The target is an AAA domain-containing protein from Paenibacillus.

Target sequence: MHAQVPVLIIIGPVGIGKSSTADALSEALEYDHALPHAVVDLDHVRRGFPPPQDDPFNKELGFSNLAAVWSNYRSHGAKCLIIPSVMESQADLNEIRRSVPGAELFLVRLVASLEVNHARIRGREKTFESLNWHLRRSAQLAAELAVKKLEHVVVDAENKPPSEIAREIIRRWGIVEWHRSTEDGS

Starting binder sequence: NDDDDDEENETLYLNLKIYIDALKFLLDEYKEIKENDDDDDDDEEELEYLKEEFKKLFKVFEKDYKEYKSKGLENDEFDKMYEEFKKFLQ

This is the structural model for those sequences.
Amino acid sequence: MHAQVPVLIIIGPVGIGKSSTADALSEALEYDHALPHAVVDLDHVRRGFPPPQDDPFNKELGFSNLAAVWSNYRSHGAKCLIIPSVMESQADLNEIRRSVPGAELFLVRLVASLEVNHARIRGREKTFESLNWHLRRSAQLAAELAVKKLEHVVVDAENKPPSEIAREIIRRWGIVEWHRSTEDGS
Amino acid sequence: NDDDDDEENETLYLNLKIYIDALKFLLDEYKEIKENDDDDDDDEEELEYLKEEFKKLFKVFEKDYKEYKSKGLENDEFDKMYEEFKKFLQ
């Protein structure tokens, strides 16, 4: 038996602003609500080399590290978890549930025009060939996520600062209301 | 219920924009290879691959586009892109 752990997962293509949104969410939860939380960027906890042949993106390593890192955050008072990452399947979501005992998932898919993503990707890429490949990949991933419909909600990130996106997500997630109910009952 | 309908309509709108962007990339790549086509068998395989990928995504786009129209929603760009994409597949 594990206490409920709200887990916000932010999905979207490369360059959409998942990490900036997670940072803005963390800032809002801390300063506006004093709500204990943790942020784990799943892509940052699977960057090991060499990967196994049958797991070239180190997904299993990432989920193992997520479990270990969350255990430490929970023991230090975190009540909920924010994960910016690319989620590709229900199987990935099931692995998160195994990694975070008591997880109650809320998935947000961020969307913006390709032109906005293009500007963000351009700042990181040095060559035309590399830029074009990443733009094509970003458009493909955005379409794949739209087809899969893994998310609970879609949030338009077009022409919005991360702080505005974060406030919308907090409202739709209902995390402040959830926290109040657990504080009153504790 | 009005809030749920607004969210569904907004999601449908956003997904259509995403599909259009991806379909435009496939179409542009197809046209670029076709314009420079020679008797290379690798080009013929790539053109076939791109056309099949386009067809798959177009089916998803077409389903959501028709749902958009069935809800009484209007968007001139979506109408234009739908006709352009259909013409490519003829």

All structures here are computed models of the target with its binder, and every binding outcome is a prediction drawn from them rather than a measurement.

T11Y is expected to reduce affinity sharply relative to the starting design, which remains the reference. Thr11, on the binder's first helix, packs against target Val154. Tyrosine keeps that contact and adds a hydrogen bond to target Glu151, so the contacts alone do not explain the loss. The ring may be too bulky for this spot.

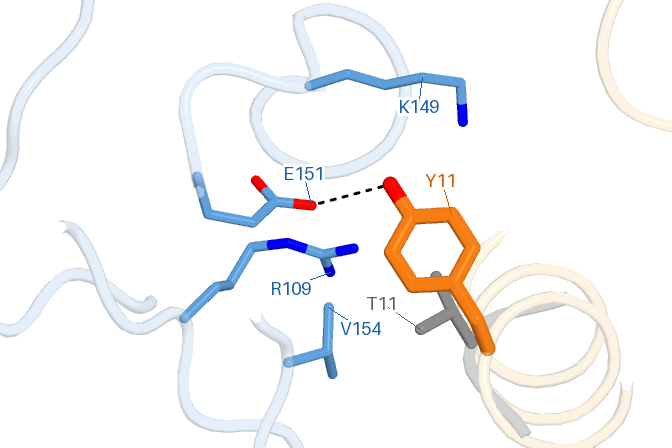
T11Y beside target Arg109, Lys149, Glu151 and Val154, with the old side chain gray, the new one orange and target residues blue. The close-ups each come from a single predicted structure, whose polar contacts are dashed; the text goes by what most predictions agree on, which may be fewer bonds.

F25M + D64Y brings a large expected reduction in affinity and is dropped. In the reference, binder Phe25 lies against target Leu114, Leu135, Arg136 and Ala139, while Asp64, on the second helix, grazes target Lys149. The variant cannot be placed on the target with confidence, so its contacts are unknown, and neither change can be singled out.

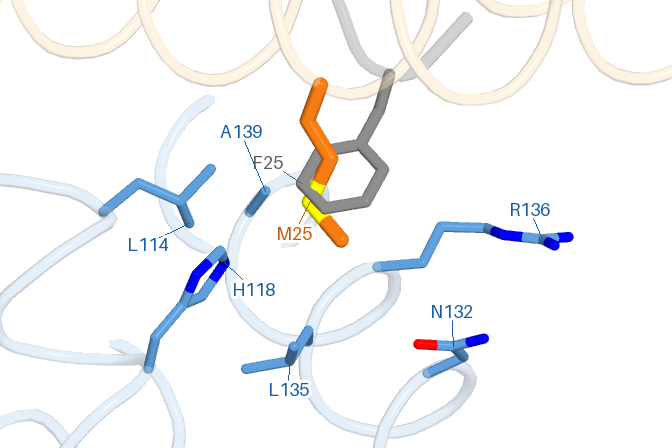
F25M with target Leu114, His118, Asn132, Leu135, Arg136 and Ala139.

With A22L, predicted affinity is about the same, and the reference stands. Binder Ala22 only brushes target Ala139 and Ala143, whereas leucine packs against target Leu114, Ala142 and Ala143. The binder shifts, and its Ile18 trades target Ala142 and Ala143 for Ala112. Its Glu7 also gains a salt bridge to target Arg171, and its Tyr19 a hydrogen bond to target Lys149. The gains and losses plausibly cancel.

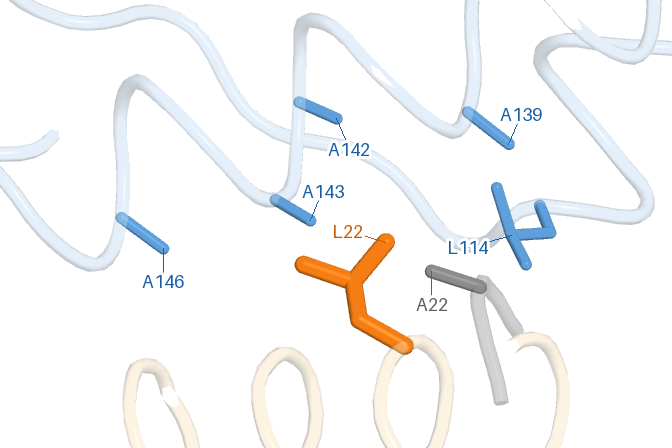
A22L with target Leu114, Ala139, Ala142, Ala143 and Ala146.

Y19F + L50W is expected to reduce affinity and is not kept. Phenylalanine at binder position 19 rests on target Ala146 and Val147 as tyrosine does, but has no hydroxyl for hydrogen bonding. Binder Leu50 has no lasting contact with the target, and tryptophan there only skims target Arg136. Elsewhere, binder Asp64 gains a salt bridge to target Lys149, while binder Ile18 loses target Ala143. Either change could be responsible.

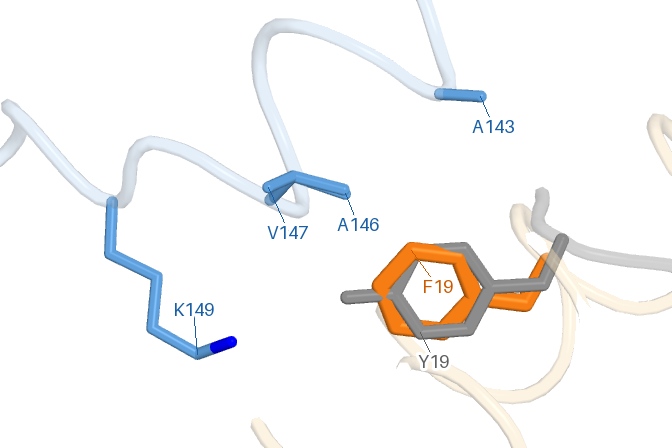
Y19F with target Ala143, Ala146, Val147 and Lys149.

For E10D + A22G, the expected reduction in affinity is large, and the pair is discarded. Binder Glu10 sits near the like charge of target Asp156, and binder Ala22 lightly touches target Ala139 and Ala143. No reliable binding position emerges for the variant. Aspartate retains the negative charge and glycine tends to destabilize a helix, but their effects are not separated.

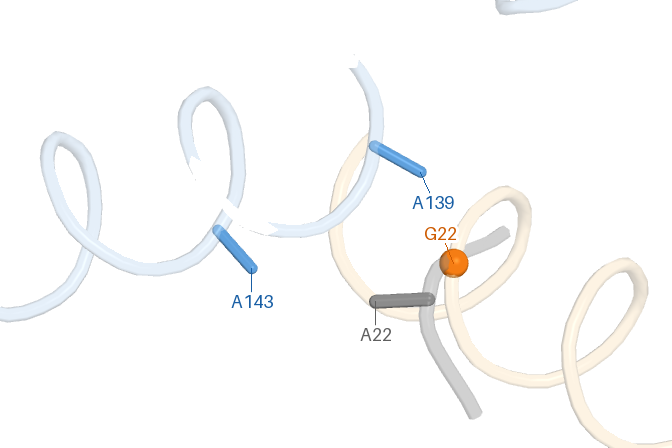
A22G with target Ala139 and Ala143.

L57A is expected to reduce affinity greatly, so leucine stays. From the binder's second helix, Leu57 packs on target Ala143, and alanine makes no persistent contact. A target residue as small as alanine probably needs a longer nonpolar partner to reach and cover it.

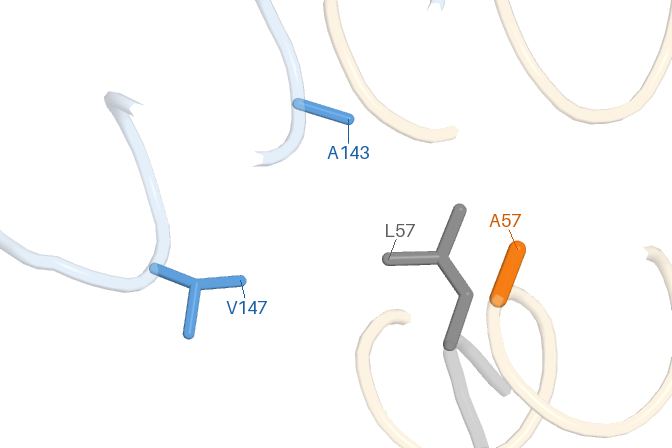
L57A with target Ala143 and Val147.

F25V is expected to enhance affinity and becomes the reference. Where the binder's phenylalanine spreads over target Leu114, Leu135, Arg136 and Ala139, valine touches only Arg136, and binder Ala22 now packs on target Ala139. Removing the ring may let the first helix settle more closely, which would outweigh the packing given up.

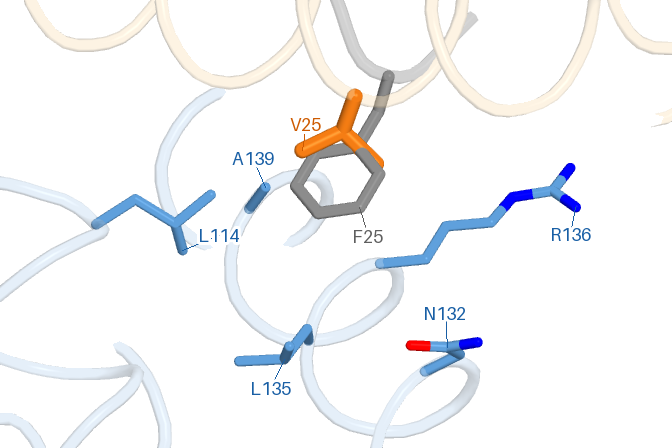
F25V with target Leu114, Asn132, Leu135, Arg136 and Ala139.

With E10R + D64E, affinity is expected to be enhanced, and both changes join F25V in the reference. Binder Asp64 scarcely reaches target Lys149, but glutamate, one methylene longer, forms a salt bridge with it. Binder Tyr19 also gains a hydrogen bond to that lysine. At binder position 10, neither the glutamate of the F25V design nor the arginine holds a stable contact. The links to the lysine are the visible explanation, though the charge reversal may also contribute.

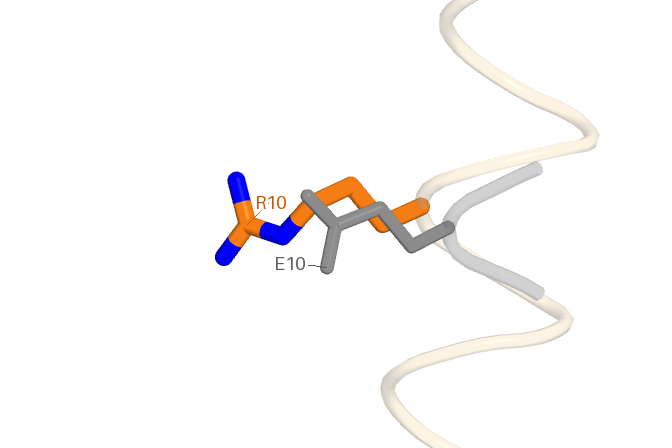
E10R, with no target residue near enough to be drawn.

E29D leaves predicted affinity essentially unchanged and is not adopted. Like Glu29, aspartate on the binder's first helix both packs against target Arg136 and forms a salt bridge with it. Either acid appears long enough to reach the flexible arginine.

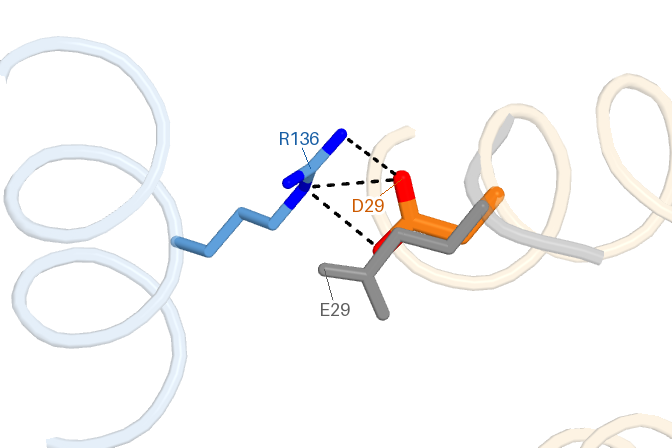
E29D with target Arg136.

No clear shift in affinity is expected from E29D + E32K, and the reference holds. Binder Asp29 keeps the salt bridge to target Arg136, though it no longer packs against it. Binder position 32 has no consistent target contact as either glutamate or lysine, which may be why it tolerates the opposite charge.

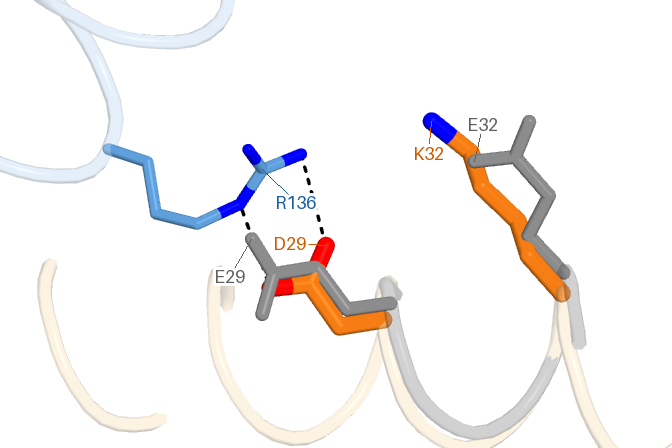
E29D + E32K with target Arg136.

F54T is predicted to bind about as well as the reference and is set aside. Neither phenylalanine nor threonine at this position on the binder's second helix stays in contact with the target. A salt bridge appears between binder Glu32 and target Arg136, without an evident benefit.

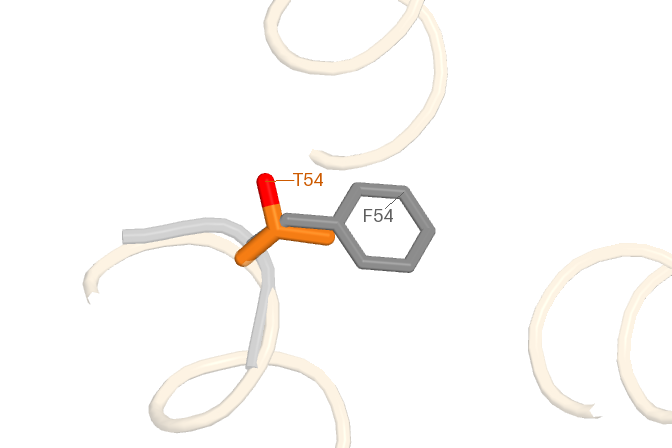
F54T, with no target residue within drawing range.

E7K has little expected effect on affinity, and glutamate is retained. Binder Glu7 forms a salt bridge with target Arg172. Lysine instead packs against that arginine and brings its positive charge near target Arg171. Tolerance of this reversal suggests that the bridge, near the start of the binder's first helix, contributes little.

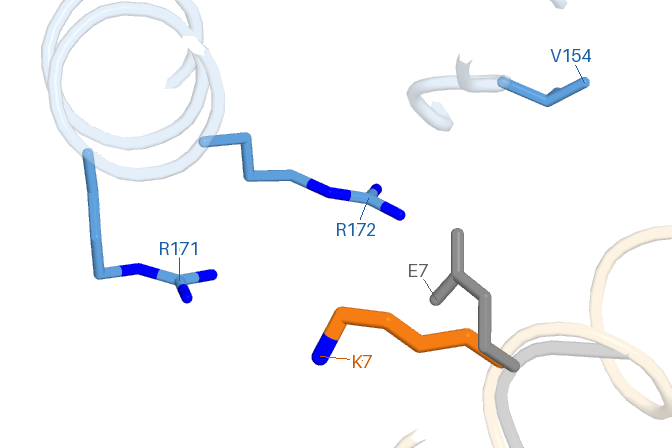
E7K with target Val154, Arg171 and Arg172.

Predicted affinity holds level with D6A, which is not carried forward. Neither aspartate nor alanine at this position on the binder's first helix engages the target in a lasting way, consistent with the neutral result.

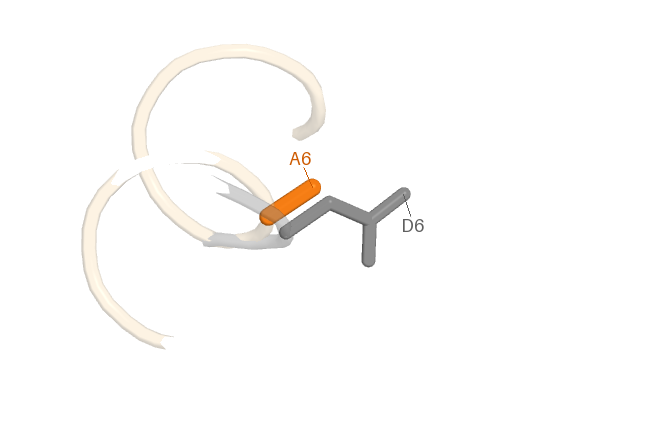
D6A, with no target residue close enough to show.

I18A + D21Y is expected to reduce affinity substantially and is dropped. Binder Ile18 packs on target Val111, Ala142 and Ala143, whereas alanine merely grazes target Arg109, Val111, Ala142 and Ala146. Binder Asp21 packs on target Leu114 and hydrogen bonds to its backbone. Tyrosine gives up that bond for one to target Ser138 and lies against target Leu114, Asn117, Ala139 and Ala142. Binder Leu14 also gains target Val154, and binder Lys17 forms salt bridges to target Asp156 and Glu158. These additions apparently cannot offset the lost nonpolar packing, the lost backbone bond, or both.

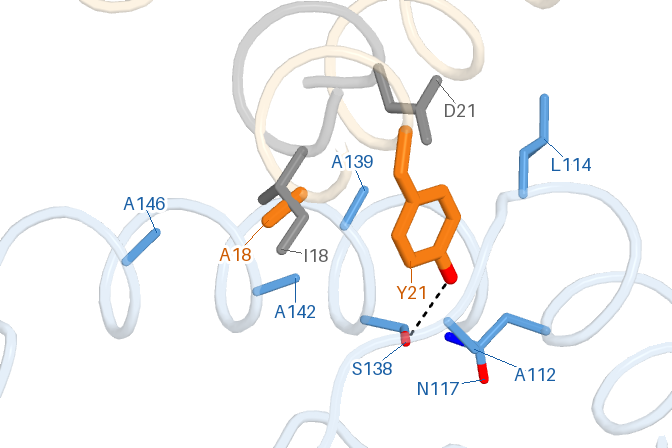
I18A + D21Y with target Ala112, Leu114, Asn117, Ser138, Ala139, Ala142 and Ala146.

A steep reduction in affinity is expected for Y19E, so tyrosine remains. In the reference, binder Tyr19 packs on target Ala146 and Val147 and hydrogen bonds to target Lys149 and the Ala146 backbone. Glutamate keeps only a faint touch on Ala146, and binder Ile18 loses target Ala143. Although a lysine is nearby, a carboxylate is probably a poor substitute for a ring over this nonpolar surface.

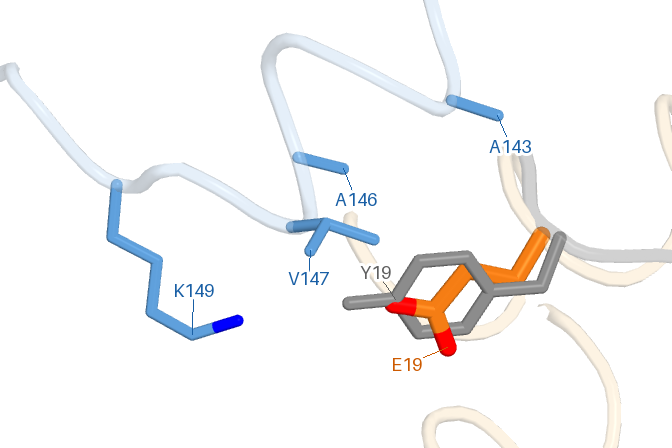
Y19E with target Ala143, Ala146, Val147 and Lys149.

L14Y + D21L is expected to reduce affinity, leaving the reference in place. Tyrosine preserves the packing of binder Leu14 on target Val111 and Asp156 and adds a hydrogen bond to Asp156. Binder Glu7 gains one to the backbone of target Val154. Leucine at binder position 21 packs on target Glu115 and Ala139 but cannot make aspartate's bond to the target Leu114 backbone. That loss is a plausible cause, although neither change is tested alone.

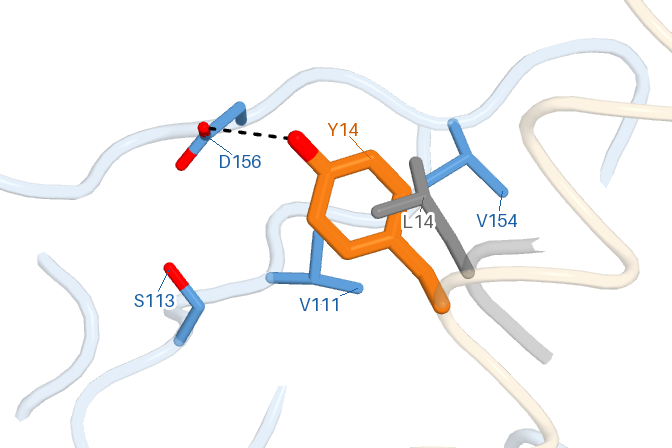
L14Y with target Val111, Ser113, Val154 and Asp156.

With D21E, expected affinity is much the same, and aspartate is kept. The binder's glutamate preserves both the packing on target Leu114 and the hydrogen bond to its backbone, and also touches target Ser113. Of the replacements tried here, only this one keeps the bond and avoids a predicted loss, though the others come with a second change.

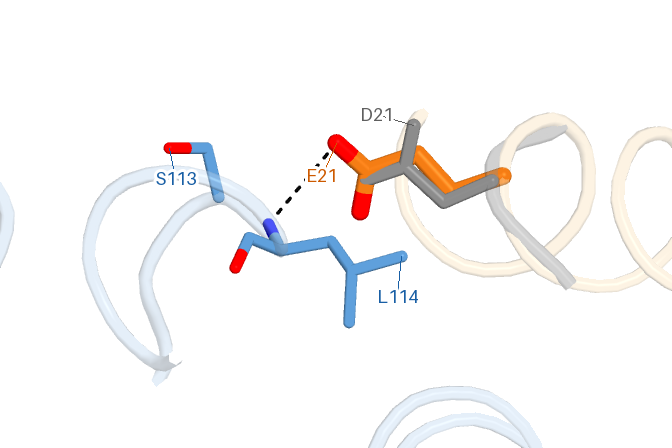
D21E with target Ser113 and Leu114.

The best design overall is E10R + F25V + D64E. It is expected to enhance affinity greatly over the starting design, and its interface is modeled with confidence.

Final binder sequence: NDDDDDEENRTLYLNLKIYIDALKVLLDEYKEIKENDDDDDDDEEELEYLKEEFKKLFKVFEKEYKEYKSKGLENDEFDKMYEEFKKFLQ

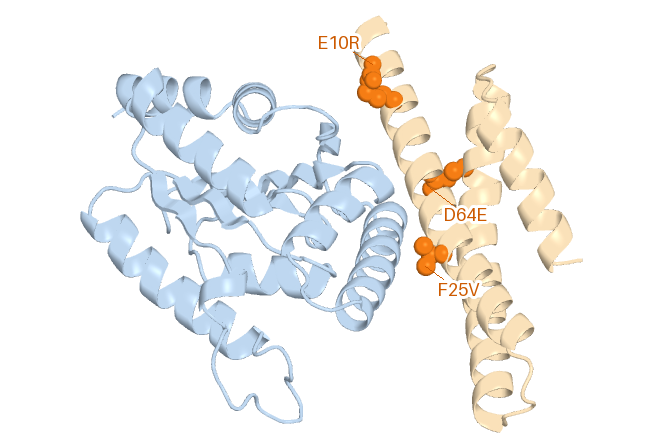
The whole final complex, with the target pale blue, the binder pale orange and the side chains that differ from the start as orange spheres.

The predictions favor a binder that covers the target's small nonpolar residues with well-fitted side chains. On the first helix, Leu14 and Ile18 meet target Val111, with Ile18 extending to target Ala142 and Ala143, and Tyr19 covers target Ala146 and Val147. From the second helix, Leu57 reaches target Ala143, and Val60, never varied, meets target Val147. Smaller side chains are favored elsewhere on the binder: threonine over tyrosine at 11 and valine over phenylalanine at 25.

Polar contacts surround this patch. Binder Asn15, also never varied, hydrogen bonds to target Arg109. Either acid serves at binder position 21, for the target Leu114 backbone, and at 29, for target Arg136. Binder Glu64 and Tyr19 share target Lys149, an arrangement favored in combination with Arg10. Binder positions 6, 7, 32 and 54 tolerate the changes tried.

The models argue against shortening binder Leu57, putting an acid at 19 or adding an aromatic ring at 11. Less certainly, since the evidence comes from paired changes, they disfavor trimming binder Ile18, placing glycine at 22 and giving up the backbone hydrogen bond at 21.